The target is a molybdopterin synthase sulfur carrier subunit from Chitinophagaceae, possibly one domain of it: MQSFFRVKGQMMETTILFFGQLTDITGKSSIVFDTTGIQDTDQLKEKLYETYPALRNSKYIIAIDKELIAQAGKIKPGATIAFLPPFSGG

The starting design is a helical minibinder of 87 residues: SPFSKREILEELKEIVENGDEEEIEEAFENAQEIIDLLYEAEEETEDEEEKEELRQTAEILIQLRGEYYENDGGNREGIRRFLDFFL

The site is a patch of strands and loops. Along the strands, the target's Leu17, Phe19, Ala63, Ala82 and Leu84 form a nonpolar surface that meets the binder's helix 4. The binder's helix 3 runs between the target's Leu68 and the tail around its Phe87. All structures and binding outcomes here come from computation, not experiment.

Each mutant is made from the working design, the best so far, and compared with it. Mutations are always in the binder, and target residues are identified as such.

## Mutant 1: Glu67Val/Phe85Trp

The binder's Glu67, on helix 3, hydrogen-bonds to the backbone of target Gly20. Phe85, on helix 4, nestles among target residues including Leu17, Ala63, Lys66 and Ala82.

The mutant comes out far behind in the prediction, with no reliable placement on the target. Valine cannot make the side-chain hydrogen bond, and tryptophan may be too large for the phenylalanine's niche. Either could be responsible.

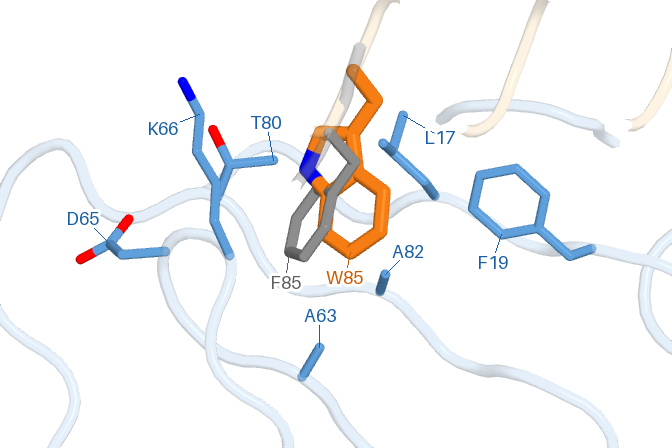
Phe85Trp near target Leu17, Ala63, Lys66 and Ala82, with the old side chain in gray, the new one in orange and target residues in blue. Only one of the repeated predictions is pictured each time, with dashes for its possible hydrogen bonds; the discussion ignores those that don't recur across predictions.

## Mutant 2: Arg65Met/Phe82Met

Arg65, on helix 3, has no lasting contact with the target. Phe82, on helix 4, rests against target Phe19 and Leu84.

This pair comes out ahead in the prediction and becomes the working design. Met82 keeps the same partners, while Met65 stays clear of the target. The binder's Gln63 now reaches target Leu84, though it loses a hydrogen bond, as does the binder's Glu67. Flexible methionine may let the surfaces settle differently, but neither mutation can be credited alone.

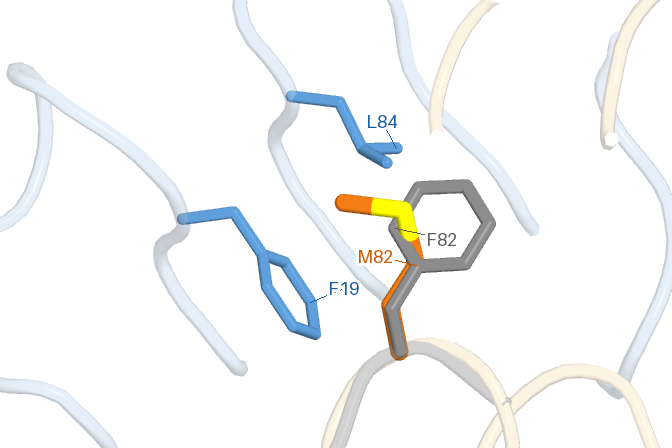
Phe82Met beside target Phe19 and Leu84.

## Mutant 3: Arg81Tyr/Phe86Gln

Arg81 hydrogen-bonds to the backbone of target Phe18 and Ser29 and lies against target Phe19. Phe86 covers target Ala63, Leu68, Leu84 and the Lys66–Glu67 loop.

The prediction puts this mutant far behind, and its position on the target is uncertain. Tyrosine lacks arginine's fan of hydrogen-bond donors, and glutamine puts a polar group on a largely nonpolar patch, so helix 4 plausibly loses two anchors at once.

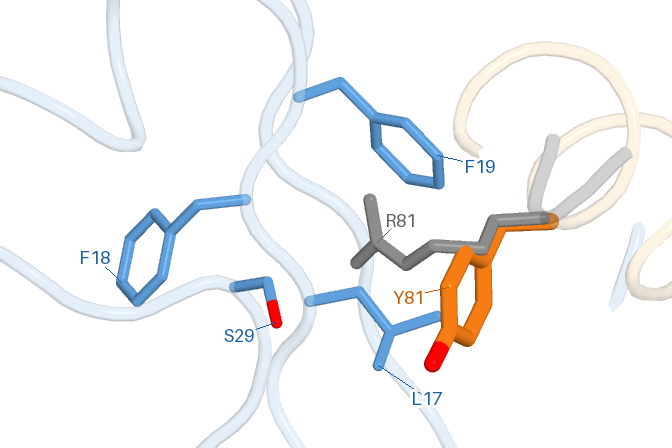
Arg81Tyr, laid onto the earlier design's pose, near target Leu17, Phe18, Phe19 and Ser29.

## Mutant 4: Lys5Trp/Ile62Ala

Lys5, on helix 1, donates a hydrogen bond to the backbone of target Lys66. Ile62, on helix 3, lies along the target's tail at Phe87, Ser88 and Gly89.

Here the mutant comes out behind in the prediction. Trp5 finds no stable partner, and Ala62 reaches only target Phe87. A new hydrogen bond from the binder's Gln63 to the backbone of target Pro85 apparently does not make up for these losses.

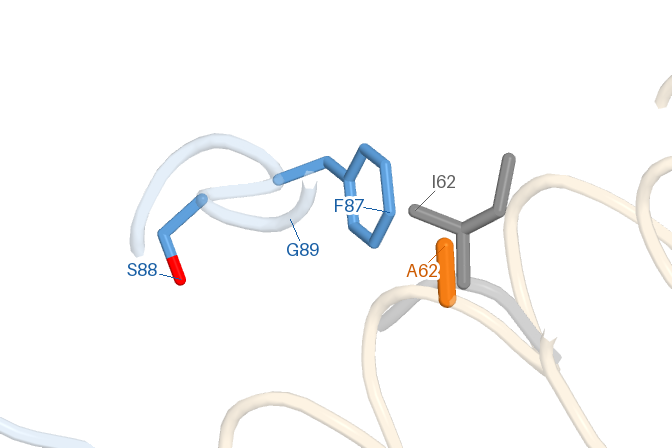
Ile62Ala beside target Phe87, Ser88 and Gly89.

## Mutant 5: Leu12Phe

Leu12 sits on helix 1, away from the interface.

Phenylalanine comes out ahead in the prediction and is carried forward. It does not contact the target either, although the binder's Glu67 regains its hydrogen bond to target Gly20. The larger side chain might adjust how the helices fit together, but the contacts offer no direct explanation.

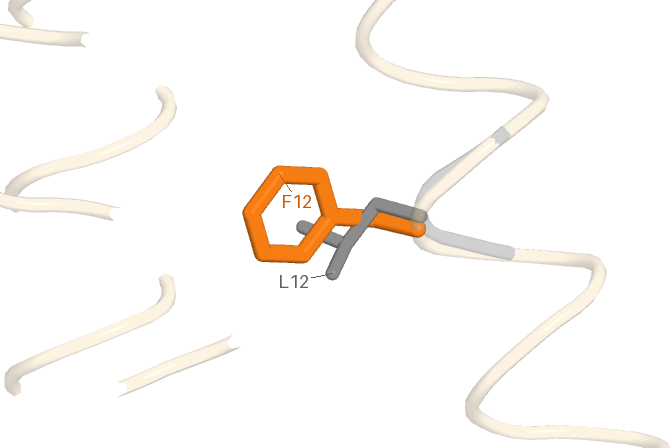
Leu12Phe, with no target residue close enough to be drawn.

## Mutant 6: Glu59Gly/Asn71Tyr

Glu59, on helix 3, only grazes target Leu68. Asn71, in the loop after that helix, makes no consistent contact.

In the prediction the pair comes out ahead, so both mutations join the working design. Tyr71 lies against target Gly20 and hydrogen-bonds to the backbone of target Gln21, while Met65 now meets target Phe87. Gly59 remains marginal. Tyrosine's reach may help, as may removing a negative charge near the target's Glu67.

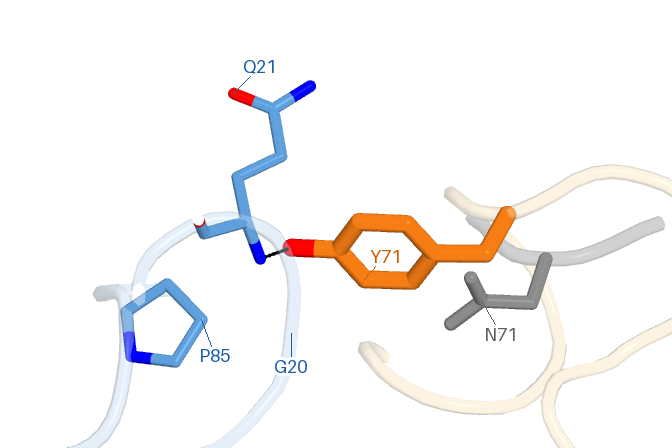
Asn71Tyr near target Gly20, Gln21 and Pro85.

## Mutant 7: Glu67Asp/Leu87Arg

The binder's Glu67 bonds to the backbone of target Gly20. Leu87, the last residue, hydrogen-bonds through its own backbone to target Lys66.

This mutant lands behind in the prediction. The shorter Asp67 loses its bond, while Arg87 keeps the backbone one. Tyr71 trades target Gln21 for target Asp24, and Met65 leaves target Phe87. These shifts may be costly, or Arg87 may be unwelcome beside the target's positively charged lysine.

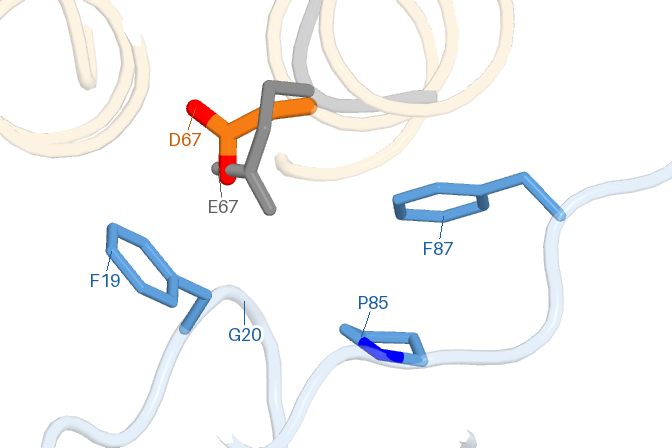
Glu67Asp near target Phe19, Gly20, Pro85 and Phe87.

## Mutant 8: Gln56Asp/Arg81Val

Gln56, on helix 3, rests on target Glu67 and Leu68 and hydrogen-bonds to the latter's backbone. Arg81 ties helix 4 to the backbone of target Phe18 and Ser29.

The pair comes out far behind in the prediction. Val81 still touches target Phe19 but makes none of arginine's hydrogen bonds. Asp56 keeps its bond, yet loses the packing against target Leu68 and brings a negative charge to target Glu67. Both changes probably cost something.

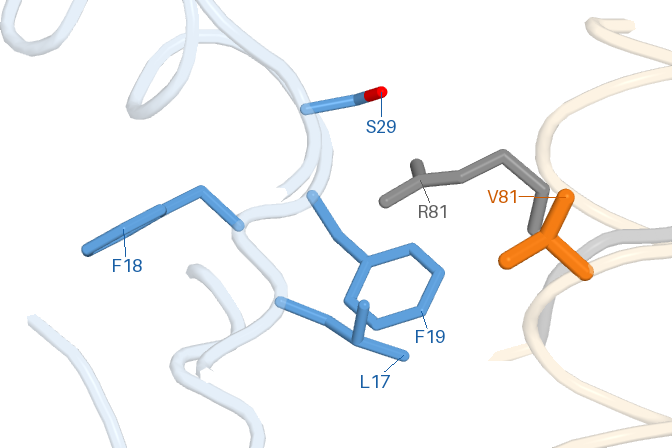
Arg81Val near target Leu17, Phe18, Phe19 and Ser29.

## Mutant 9: Tyr71Asn/Met82Phe

Both mutations restore starting residues. Tyr71 engages target Gly20 and Gln21, and Met82 sits against target Phe19 and Leu84.

The prediction is about level, and the working design stays. Asn71 only brushes the target's loop, while Phe82 takes over methionine's partners. The two effects may cancel, or both may be small, so the earlier gains cannot safely be assigned to Tyr71 or Met82.

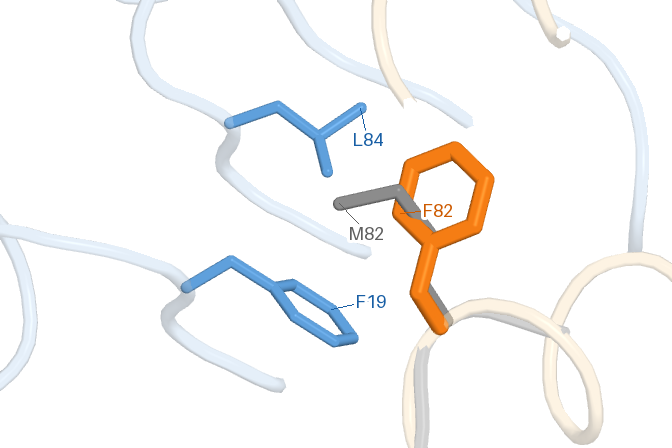
Met82Phe beside target Phe19 and Leu84.

## Mutant 10: Gln32Arg/Gln63Leu

Gln32, on helix 2, skims target Gly89 and Gly90. Gln63, on helix 3, lies against target Ile61 and Leu84.

This mutant comes out ahead in the prediction, and both mutations are kept. Leu63 spans target Leu68 and Leu84, and Phe86 also contacts target Leu84. Arg32 stays at the fringe. Replacing a polar amide with leucine in such nonpolar surroundings is the likelier source of the gain, though it is not tested alone.

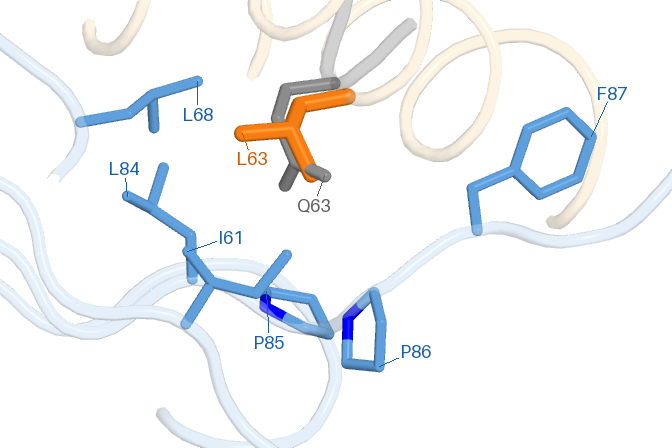
Gln63Leu among target Ile61, Leu68, Leu84 and Phe87.

## Mutant 11: Gln56Glu/Gly66Asp

Gln56 contacts target Glu67 and Leu68, with its hydrogen bond to the Leu68 backbone. The binder's Gly66, on helix 3, lightly touches target Phe87.

In the prediction, this mutant falls far behind. Glu56 holds on to target Leu68 but no longer lies against target Glu67, perhaps through charge repulsion. Asp66 gains hydrogen bonds to target Ser88, yet Met65 and Glu70 lose target Phe87, and Leu63 moves to it from target Leu68. The new polar bonds seem to come at the expense of packing.

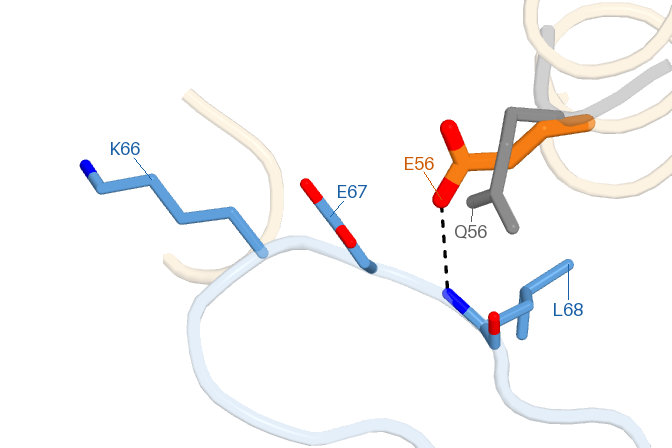
Gln56Glu near target Lys66, Glu67 and Leu68.

## Mutant 12: Lys5Ala/Phe86Met

Lys5 bonds to the backbone of target Lys66, and Phe86 spreads from that loop across target Ala63, Leu68 and Leu84.

The prediction leaves this pair far behind. Ala5 makes no lasting contact, and Met86 misses target Glu67 and Leu84. The binder's Glu52 also ends up near the like-charged target Glu67. Losing both the lysine and the broad ring probably loosens the hold on this loop.

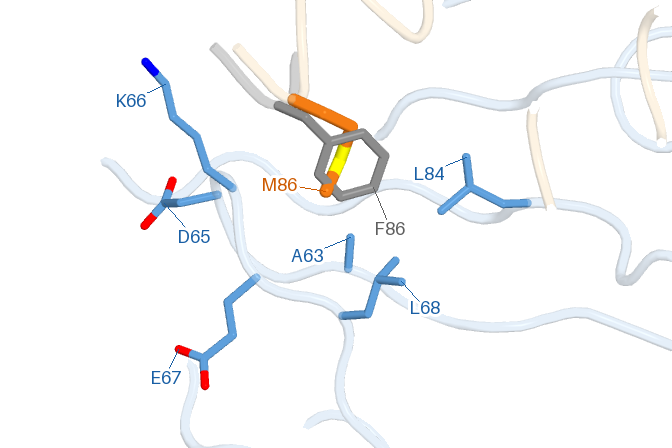
Phe86Met near target Ala63, Lys66, Glu67, Leu68 and Leu84.

## Mutant 13: Glu67Asp/Glu70Leu

By now the binder's Glu67 only skims target Phe19, Gly20 and Pro85. Glu70, on helix 3, leans on target Phe87.

The mutant draws roughly even in the prediction and is not adopted. Asp67 stays peripheral and Leu70 keeps the contact with target Phe87, while Tyr71 exchanges its hydrogen bond for packing against target Gly20, Gln21 and Pro85. Aspartate seems tolerable here, hinting that Leu87Arg contributes to the setback in mutant 7, although the background differs.

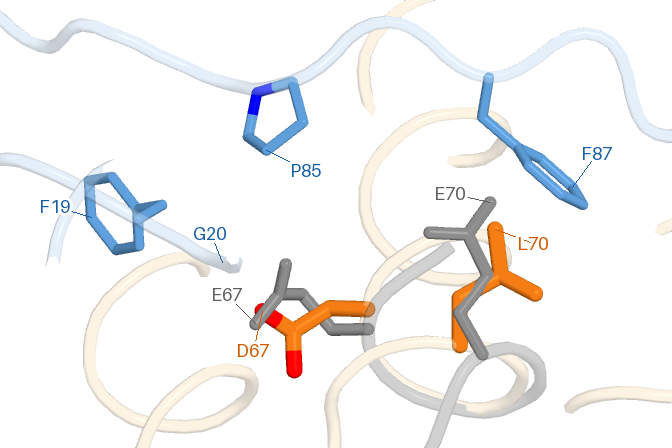
Glu67Asp/Glu70Leu near target Phe19, Gly20, Pro85 and Phe87.

## Mutant 14: Arg81His/Phe85Tyr

Arg81 bonds to the backbone of target Phe18 and Ser29. Phe85 fills the niche lined by target Leu17, Ala63 through Lys66, Thr80 and Ala82.

These mutations come out behind in the prediction. His81 retains only target Phe19. Tyr85 hydrogen-bonds to the backbone of target Lys66 but loses target Ala63 through Asp65 and Thr80, and the bonds from Lys5 and Leu87 to target Lys66 disappear. The added hydroxyl may displace the ring, and new bonds from Glu70 to the target's tail do not rescue the mutant.

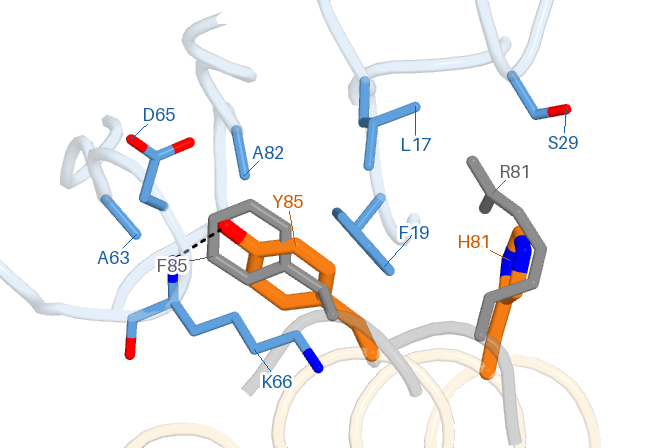
Arg81His/Phe85Tyr near target Leu17, Phe19, Ser29, Ala63, Lys66 and Ala82.

## Mutant 15: Gln56His/Arg81Glu

Gln56 sits against target Glu67 and Leu68, while Arg81 holds target Phe18, Phe19 and Ser29.

This combination comes out far behind in the prediction. His56 preserves glutamine's contacts, whereas Glu81 scarcely reaches target Phe19. Lys5 loses its bond, and Ile60 leaves target Leu68. Position 81 is the stronger suspect, since a carboxylate cannot replace arginine as a donor to backbone carbonyls.

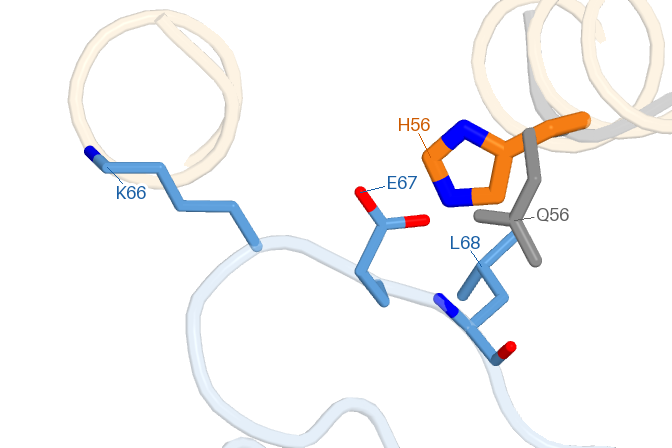
Gln56His near target Lys66, Glu67 and Leu68.

## Mutant 16: Met82Ile

Met82 lies against target Phe19 and Leu84.

Isoleucine comes out behind in the prediction. It keeps both partners, but Arg81 no longer rests against target Ser29, and Phe85 picks up target Phe19. Unlike methionine and phenylalanine, isoleucine branches close to the backbone, which may disturb the seating of helix 4.

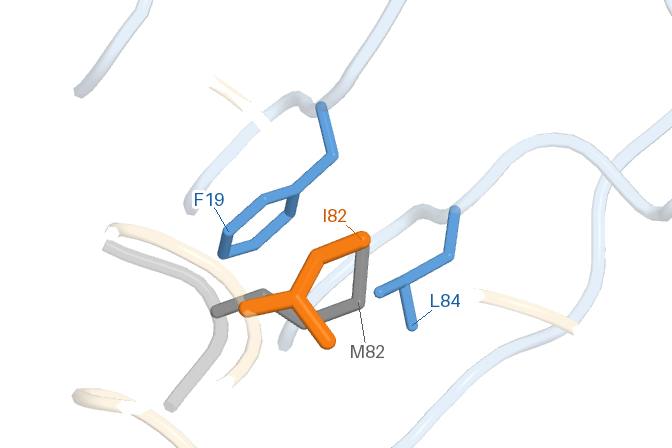
Met82Ile beside target Phe19 and Leu84.

## The final design and what the target favors

The best design is mutant 10, which carries Leu12Phe/Gln32Arg/Glu59Gly/Gln63Leu/Arg65Met/Asn71Tyr/Phe82Met. It comes out far ahead of the start in the prediction, with a confidently modelled interface.

Its sequence is: SPFSKREILEEFKEIVENGDEEEIEEAFENAREIIDLLYEAEEETEDEEEKEELRQTAGILILLMGEYYEYDGGNREGIRRMLDFFL

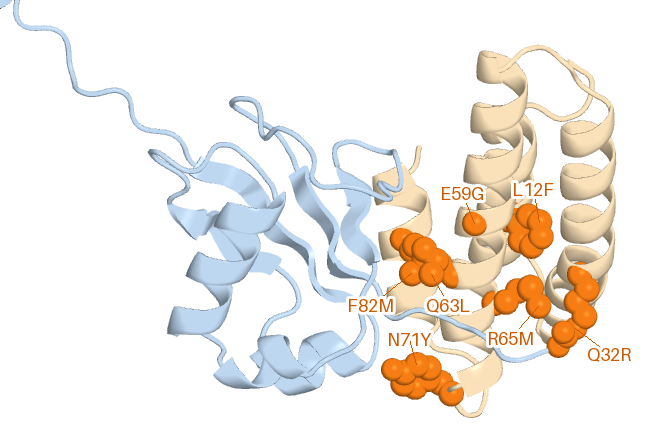
The final complex, with the target in pale blue, the binder in pale orange and side chains that differ from the start as orange spheres.

The predictions favor a binder anchored by helix 4. Arginine at 81 supplies hydrogen bonds to the backbone of target Phe18 and Ser29, and phenylalanines at 85 and 86 cover the nonpolar surface around target Ala63. Every mutant that replaces one of these comes out behind, though each also carries a second mutation. Position 82 suits methionine, and apparently phenylalanine, better than isoleucine.

On helix 3, the predictions favor nonpolar side chains: Leu63 against target Leu68 and Leu84, and Ile62 and Met65 against target Phe87. Around the edge, they favor keeping Lys5 and neutral Gln56, which bond to the backbone of target Lys66 and Leu68. Positions 67, 70 and 71 appear more forgiving, and phenylalanine at 12 helps without touching the target.

The changes to avoid, as far as these mostly paired mutations show, are acidic residues at 56 or 66, bulkier or more polar rings at 85, loss of the ring at 86, and any trade of Arg81 for a side chain that cannot make its hydrogen bonds.